Mutating a nanobody against YhbY

The target was the ribosome assembly protein YhbY from Methanobacteriales: MNRALSAMTINIGKSGINENVIEEIKRQLKDKEILKLRFSKNISSQKESYISQIIEKSNSKLIDLRGNVAVIIKKKR

The starting nanobody, numbered sequentially like the target, was: QVQLQESGGGLVQAGGSLRLSCAVSGIAVSKLDTYWYRQAPGKQRELVAIILSKGTTTYADSAKGRFTISRDNTKNTVYLQMDNLKPEDTAVYYCNALDGSVEYWGQGTQVTVSS

Modelled complex:
């Protein structure tokens, strides 16, 4: 499935995730159903923690992780 | 039709270990993105671990370093090895899987960790 290739990307940097980032992810998932998350190289060791927090707080699923790019989808009801 | 059946839960003392199994029928487990969730009484369900169809694994902070997700394609089963268990790990553990966008859930297995 190549929907991920055209998906919008949200960049996650040194600031990590906060309420504003989570709300933006939720908003984009509601609209687009699929998102890419790009983690900067300097936080690569923390990306698993951020991924788990994001998918819990945004009620989404991880479907791909390659390097520092994760793909998440909106949970269907 | 696809079914997920968890097993391996039980009562264990703090510091102990358990291995949970999620036996899959109706589809090759290698085609699934598989997730372990847990839910303690009165709390929201939380992610524990992920194994994607291609084999990539990811862990929640609460599990990292103590739990290991793995898959045996010959037995069509996903495992969650839980070591150094703590009372806060007490929960019903659920196996969850995606085949593309189609989602499947098991019925859960109780894990109780006593002090």
């Amino acid at each position: 499935m190549n929907r991920a290739l055209s998906a919008m990307t949200i960049n996650i940097g040194k600031s990590g995730i906060n309420e504003n980032v989570i709300e933006e992810i939720k908003r984009q998932l509601k609209d687009k159903e699929i998102l890419k998350l790009r983690f900067s190289k300097n936080i690569s060791s923390q990306k698993e923690s951020y991924i788990s927090q994001i998918i819990e707080k945004s009620n989404s699923k991880l479907i791909d992780l390659r390097g520092n790019v994760a793909v998440i989808i909106k949970k269907k009801r | 039709q696809v079914q997920l059946q968890e097993s391996g839960g039980g009562l264990v003392q703090a510091g102990g270990s358990l291995r949970l199994s999620c036996a899959v029928s109706g589809i090759a487990v290698s085609k699934l993105d598989t997730y372990w969730y847990r839910q303690a009484p009165g709390k929201q369900r939380e992610l524990v671990a992920i194994i994607l169809s291609k084999g990539t694994t990811t862990y929640a902070d609460s599990a990292k370093g103590r739990f290991t997700i793995s898959r045996d394609n010959t037995k069509n089963t996903v495992y969650l090895q839980m070591d150094n268990l703590k009372p806060e790990d007490t929960a019903v553990y659920y196996c969850n899987a995606l085949d593309g966008s189609v989602e499947y859930w098991g019925q859960g297995t109780q894990v109780t960790v006593s002090s």

All structures here were predicted, and every binding outcome was computed from them rather than measured.

The first candidate changed isoleucine 50 to asparagine in CDR2, and was predicted to bind more weakly than the starting design. Ile50 had packed against the target's Leu62, which the polar asparagine only grazed, so a useful hydrophobic contact was probably lost. The binder's Leu47 also let go of the target's Glu56, and new contacts with target Lys75 and Arg77 apparently did not compensate.

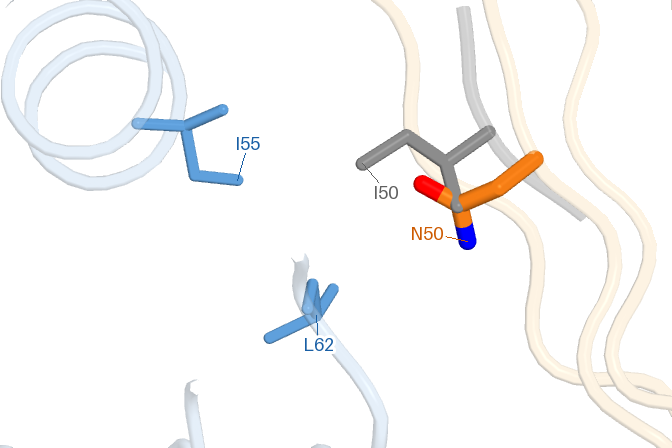
Isoleucine 50 to asparagine near target Ile55 and Leu62, with the old side chain gray, the new one orange and target residues blue. Dashes in these pictures mark polar contacts in a single prediction; the description keeps to bonds found in a majority of the models.

With the starting design still the baseline, threonine 58 to valine in CDR2 raised predicted affinity. Threonine had rested against the target's Glu48; valine kept that contact and also reached Leu62. The two side chains are nearly the same shape, so trading a hydroxyl for a methyl probably suited the neighboring leucine. This became the running best.

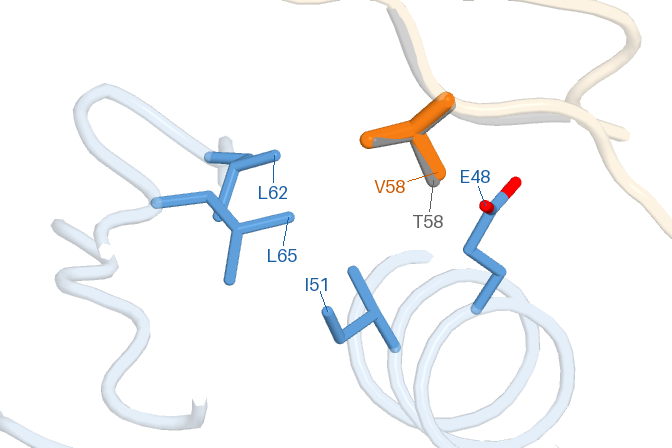
Threonine 58 to valine beside target Glu48, Ile51, Leu62 and Leu65.

Lysine 54 to asparagine with valine 58 to tyrosine, both in CDR2, was a large step backward in predicted binding. No reliable pose emerged, so there were no new contacts to inspect. Asparagine could not keep Lys54's salt bridge to the target's Asp64, and tyrosine may have been too bulky for valine's place, but the two effects could not be separated.

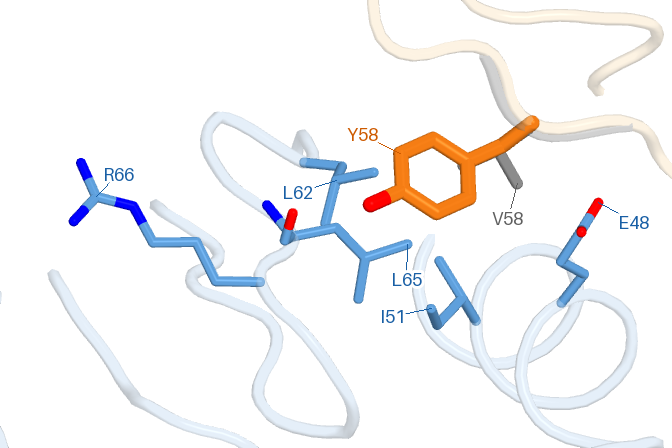
Valine 58 to tyrosine, laid onto the earlier pose, near target Glu48, Ile51 and Leu62.

With threonine 56 to valine, leucine 98 to glutamine and glutamate 103 to tyrosine in place, modelled binding fell sharply. The complex could not be placed with confidence. Thr56 had touched the target's Leu65, while in CDR3 Leu98 had packed on the target's Lys61 and Glu103 had paired with its charge. Disturbing both of these lysine contacts at once may have been costly.

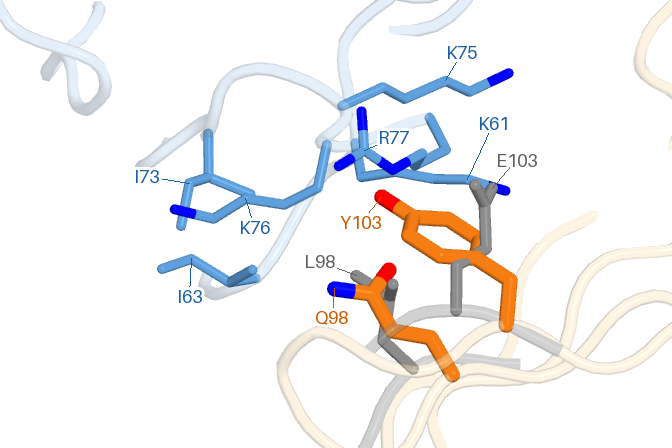
Glutamate 103 to tyrosine and leucine 98 to glutamine near target Lys61, Ile73 and Lys75.

Tyrosine 35 to phenylalanine, leucine 52 to isoleucine and leucine 98 to tyrosine left the nanobody a far weaker predicted binder. It docked differently. Tyr35 in CDR1 had packed on the target's Lys61 and hydrogen bonded to the backbone of Leu62, whereas phenylalanine, lacking the hydroxyl, lay on Ile63. CDR2 residue 52 left the target's Leu62, Ile63 and Asp64 for Ile34, and Tyr98 touched Lys61 and Ile73.

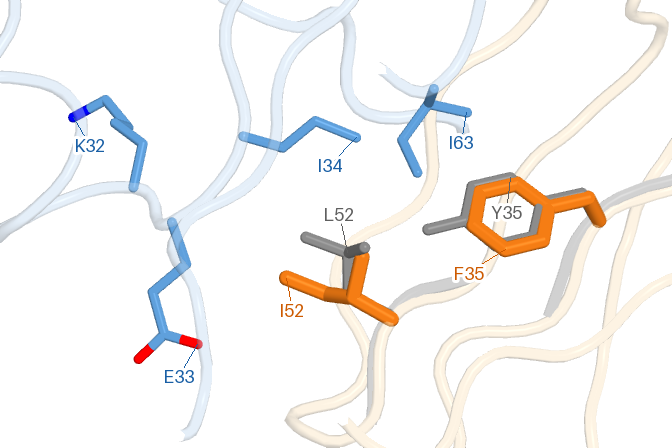
Leucine 52 to isoleucine and tyrosine 35 to phenylalanine near target Ile34 and Ile63, with the old binder laid onto the new pose.

As for tyrosine 35 to phenylalanine with threonine 56 to serine, the binder ended up binding worse in the model. The pose changed again: Phe35 sat on the target's Ile63 and Ile73, and Ser56 lost Leu65 and merely brushed Leu5. Both candidates lacking the Tyr35 hydroxyl had moved, suggesting that its hydrogen bond helped position the nanobody, though neither tested this alone.

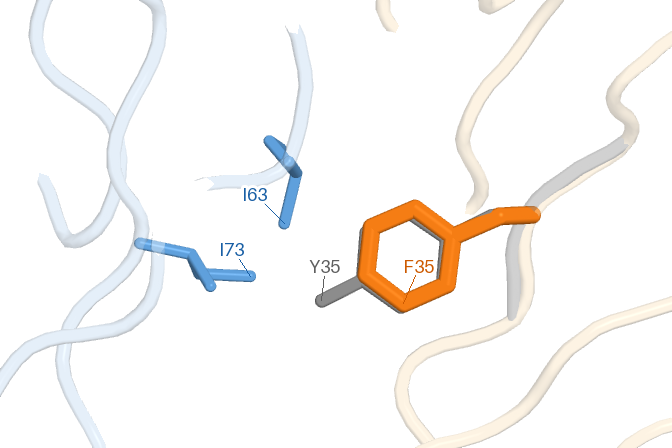
Tyrosine 35 to phenylalanine beside target Ile63 and Ile73, with the old binder laid onto the new pose.

The next candidate carried tyrosine 59 to arginine and leucine 98 to aspartate, and was predicted to bind much more weakly than the running best. Its placement was uncertain. Tyr59 in CDR2 had bonded to the target's Glu48 through its backbone, which arginine could in principle also do. Aspartate might look a natural partner for the target's Lys61, but it gave up leucine's nonpolar surface.

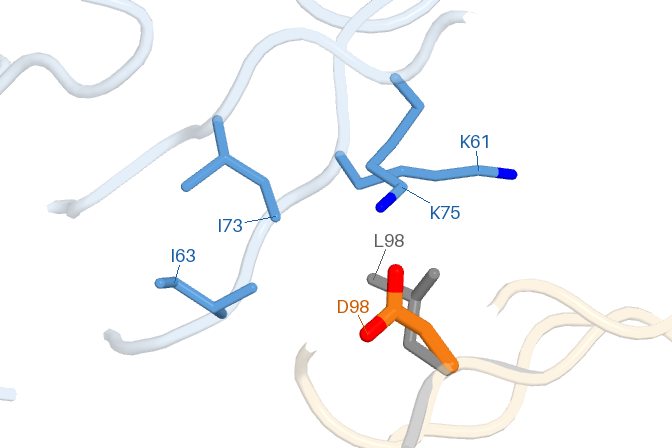
Leucine 98 to aspartate, laid onto the earlier pose, near target Lys61, Ile63 and Ile73.

Against the running best, aspartate 33 to phenylalanine, isoleucine 50 to methionine and leucine 52 to tyrosine greatly lowered predicted affinity. No dependable complex formed. All three positions had faced the target strand around Leu62, Asp33 only lightly, and longer or bulkier side chains may have crowded it.

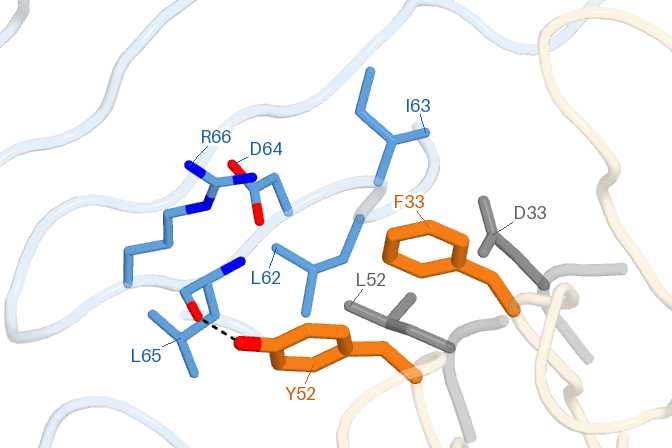
Leucine 52 to tyrosine and aspartate 33 to phenylalanine near target Leu62, Ile63 and Asp64.

In terms of computed binding, leucine 52 to tyrosine with leucine 98 to glutamate was a major setback. The model again settled on no convincing pose. One leucine had lain along the target's Leu62 to Asp64 and the other against Lys61, so either a poorly fitting ring or a charge in a packing position could have been responsible.

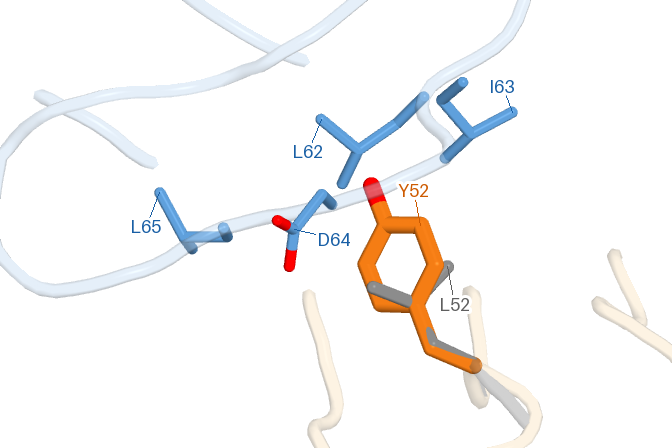
Leucine 52 to tyrosine, laid onto the earlier pose, along target Leu62, Ile63, Asp64 and Leu65.

With isoleucine 50 to leucine, tyrosine 59 to valine and leucine 98 to arginine, predicted binding dropped steeply. Leu50 still met the target's Leu62, and Val59 kept the backbone bond to Glu48. Arg98 packed on the target's Ile73 and Lys61, bringing positive charges together, which was probably unfavorable. The pose shifted, and the binder's Leu47 lost Ser52 and Glu56 on the target helix.

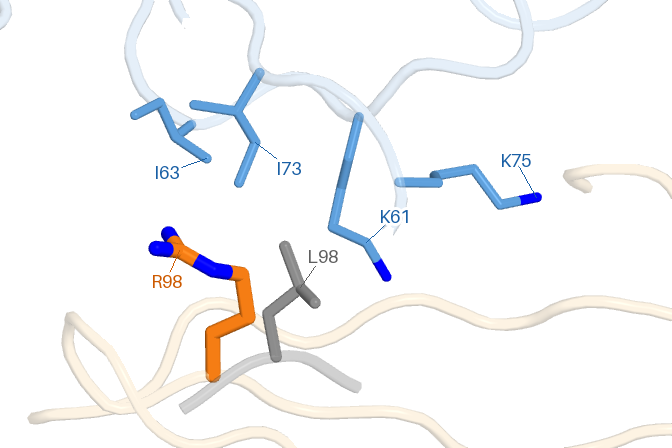
Leucine 98 to arginine among target Lys61, Ile63, Ile73 and Lys75.

Aspartate 33 to valine with glycine 100 to proline made the nanobody a stronger predicted binder. Where aspartate had only skimmed the target's Leu62 and Ile63, valine packed on Ile63, a better chemical match. Pro100, like the glycine, hardly reached the target's Ile73, but it may have stiffened CDR3. The binder's Leu52 and Lys54 also gained contacts with target Leu65. Both mutations were carried forward, their individual contributions unknown.

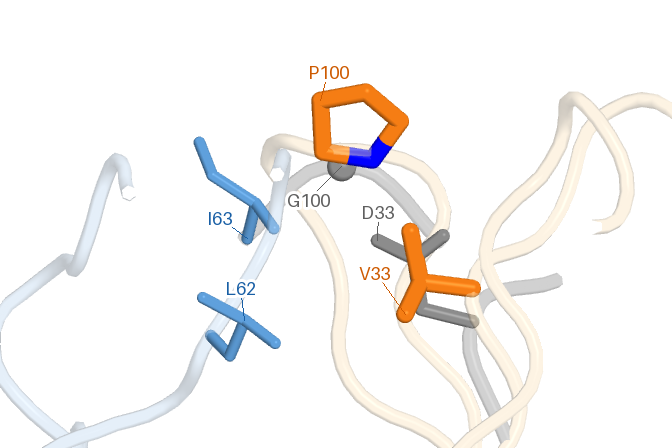
Aspartate 33 to valine and glycine 100 to proline, with target Leu62 and Ile63.

As for alanine 28 to leucine, threonine 34 to methionine and leucine 98 to phenylalanine, the binder ended up with better predicted binding. Leu98 had by then been touching the target's Lys61 and Ile73, and the broader ring added Ile63. The binder's Glu103 also gained a salt bridge to target Lys75. The two CDR1 positions made no lasting target contact before or after, so phenylalanine was the likeliest contributor, though it was not isolated. All three entered the running best.

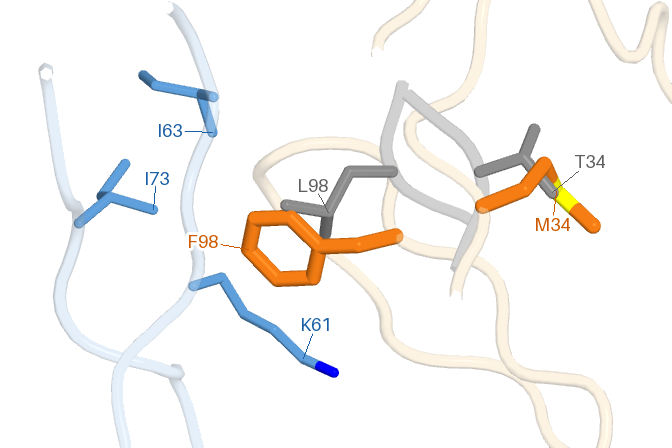
Leucine 98 to phenylalanine and threonine 34 to methionine, with target Lys61, Ile63 and Ile73.

A candidate combining valine 33 to threonine, valine 58 to isoleucine and phenylalanine 98 to histidine was expected to bind far more weakly than the running best. It had no trustworthy pose. Threonine and histidine brought polarity toward the target's Ile63, although Val33 had been only lightly engaged in that running best. Isoleucine added bulk where Val58 had fitted among the target's Glu48, Ile51 and Leu62. Any of these could have mattered.

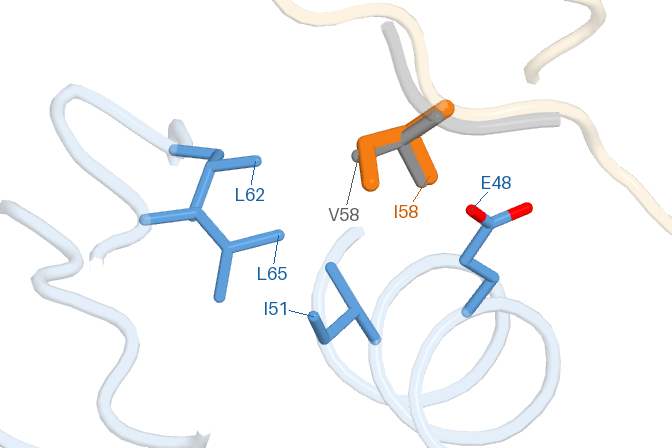
Valine 58 to isoleucine among target Glu48, Ile51, Leu62 and Leu65.

Relative to the running best, leucine 32 to tyrosine, serine 53 to valine and lysine 54 to serine raised predicted affinity. None of the new side chains, in CDR1 and CDR2, held a steady target contact. Losing Lys54 removed its salt bridge to the target's Asp64 and its bond to the Leu65 backbone, but also a like charge near Arg66. The binder's Val33 and Pro100 settled onto target Ile63 and Ile73, while its Thr56 lost Leu65 and its Glu103 lost Lys75. These mixed changes did not clearly explain the gain, but they showed that Lys54 was dispensable here. All three mutations were kept.

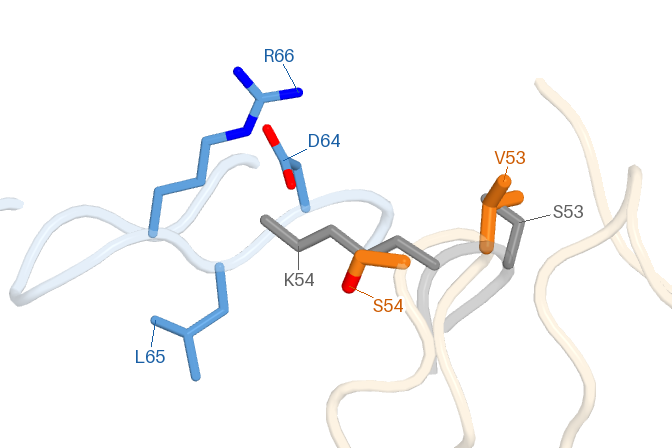
Lysine 54 to serine and serine 53 to valine near target Asp64, Leu65 and Arg66.

Tyrosine 35 to asparagine, on its own, was a large step down from the running best in modelled binding. The short side chain made no stable target contact, losing both the packing on Lys61 and the bond to the Leu62 backbone. The binder's Asn96 lost its hydrogen bond to Lys61 too. Together with the phenylalanine candidates, this suggested that the position needed both the ring and its hydroxyl.

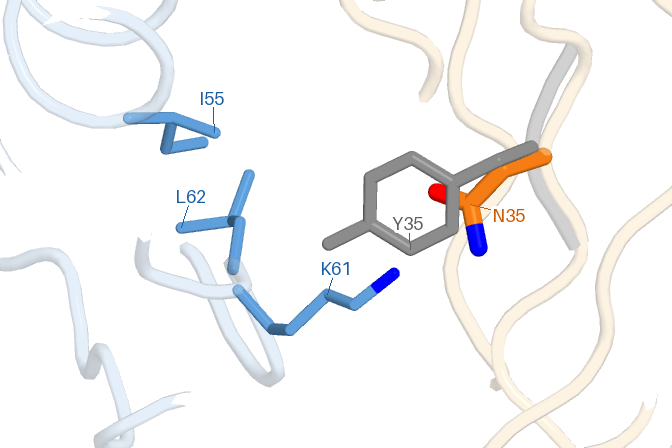
Tyrosine 35 to asparagine near target Ile55, Lys61 and Leu62.

With isoleucine 50 to tyrosine, phenylalanine 98 to glutamine and serine 101 to aspartate in place, predicted binding fell a long way. Tyr50 still touched the target's Leu62, Gln98 hydrogen bonded to Lys61 but lost Ile73, and the previously unengaged CDR3 position 101 formed a salt bridge with target Arg3. The pose shifted, however, separating the binder's Tyr37 from Lys61 and its Leu47 from target Ser52. The new polar contacts apparently could not make up for the disturbed fit.

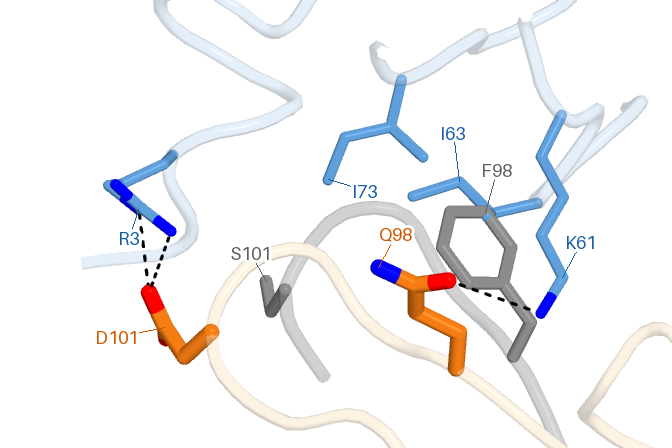
Phenylalanine 98 to glutamine and serine 101 to aspartate near target Arg3, Lys61, Ile63 and Ile73, with the old binder laid onto the new pose.

The best design overall was therefore the candidate that introduced Tyr32, Val53 and Ser54, on top of Leu28, Val33, Met34, Val58, Phe98 and Pro100. It had a confidently modelled interface and was predicted to bind far better than the start.

Its sequence was: QVQLQESGGGLVQAGGSLRLSCAVSGILVSKYVMYWYRQAPGKQRELVAIILVSGTTVYADSAKGRFTISRDNTKNTVYLQMDNLKPEDTAVYYCNAFDPSVEYWGQGTQVTVSS

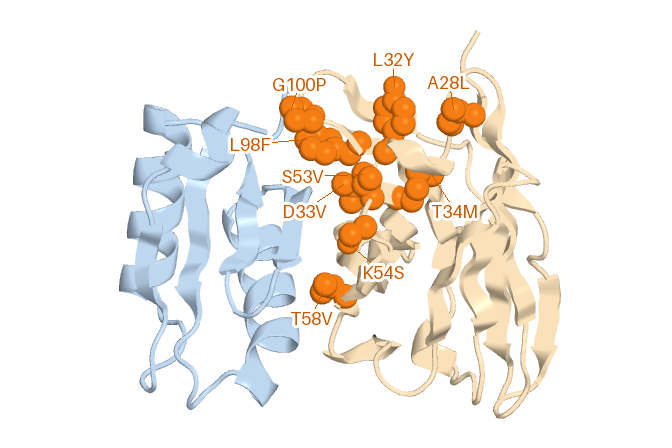
The whole final complex, with the target pale blue, the binder pale orange and side chains that differ from the start as orange spheres.

For this target, the predictions favored a binder covering the strand from Lys61 to Leu65, along with Ile73 and the helix from Glu48 to Glu56. Around the target's Lys61, the binder kept Tyr37 and Asn96 for hydrogen bonds, Glu103 for a salt bridge, and Tyr35, whose ring packed there while it bonded to the Leu62 backbone. On the helix, the binder's framework residues Leu47, Asp61 and Lys64 and the backbone of Tyr59 supplied packing and polar contacts.

The rest of the site favored closely fitted nonpolar side chains: binder Ile50, Leu52 and Val58 against the target's Leu62, and binder Val33, Phe98 and Pro100 over its Ile63 and Ile73. The predictions argued against replacing Tyr35, putting asparagine at 50, placing polar or charged groups at 98, or enlarging 50, 52 or 58, although the last two lessons came only from combined mutations. Salt bridges at the rim appeared to count for less than preserving this packing and the pose that went with it.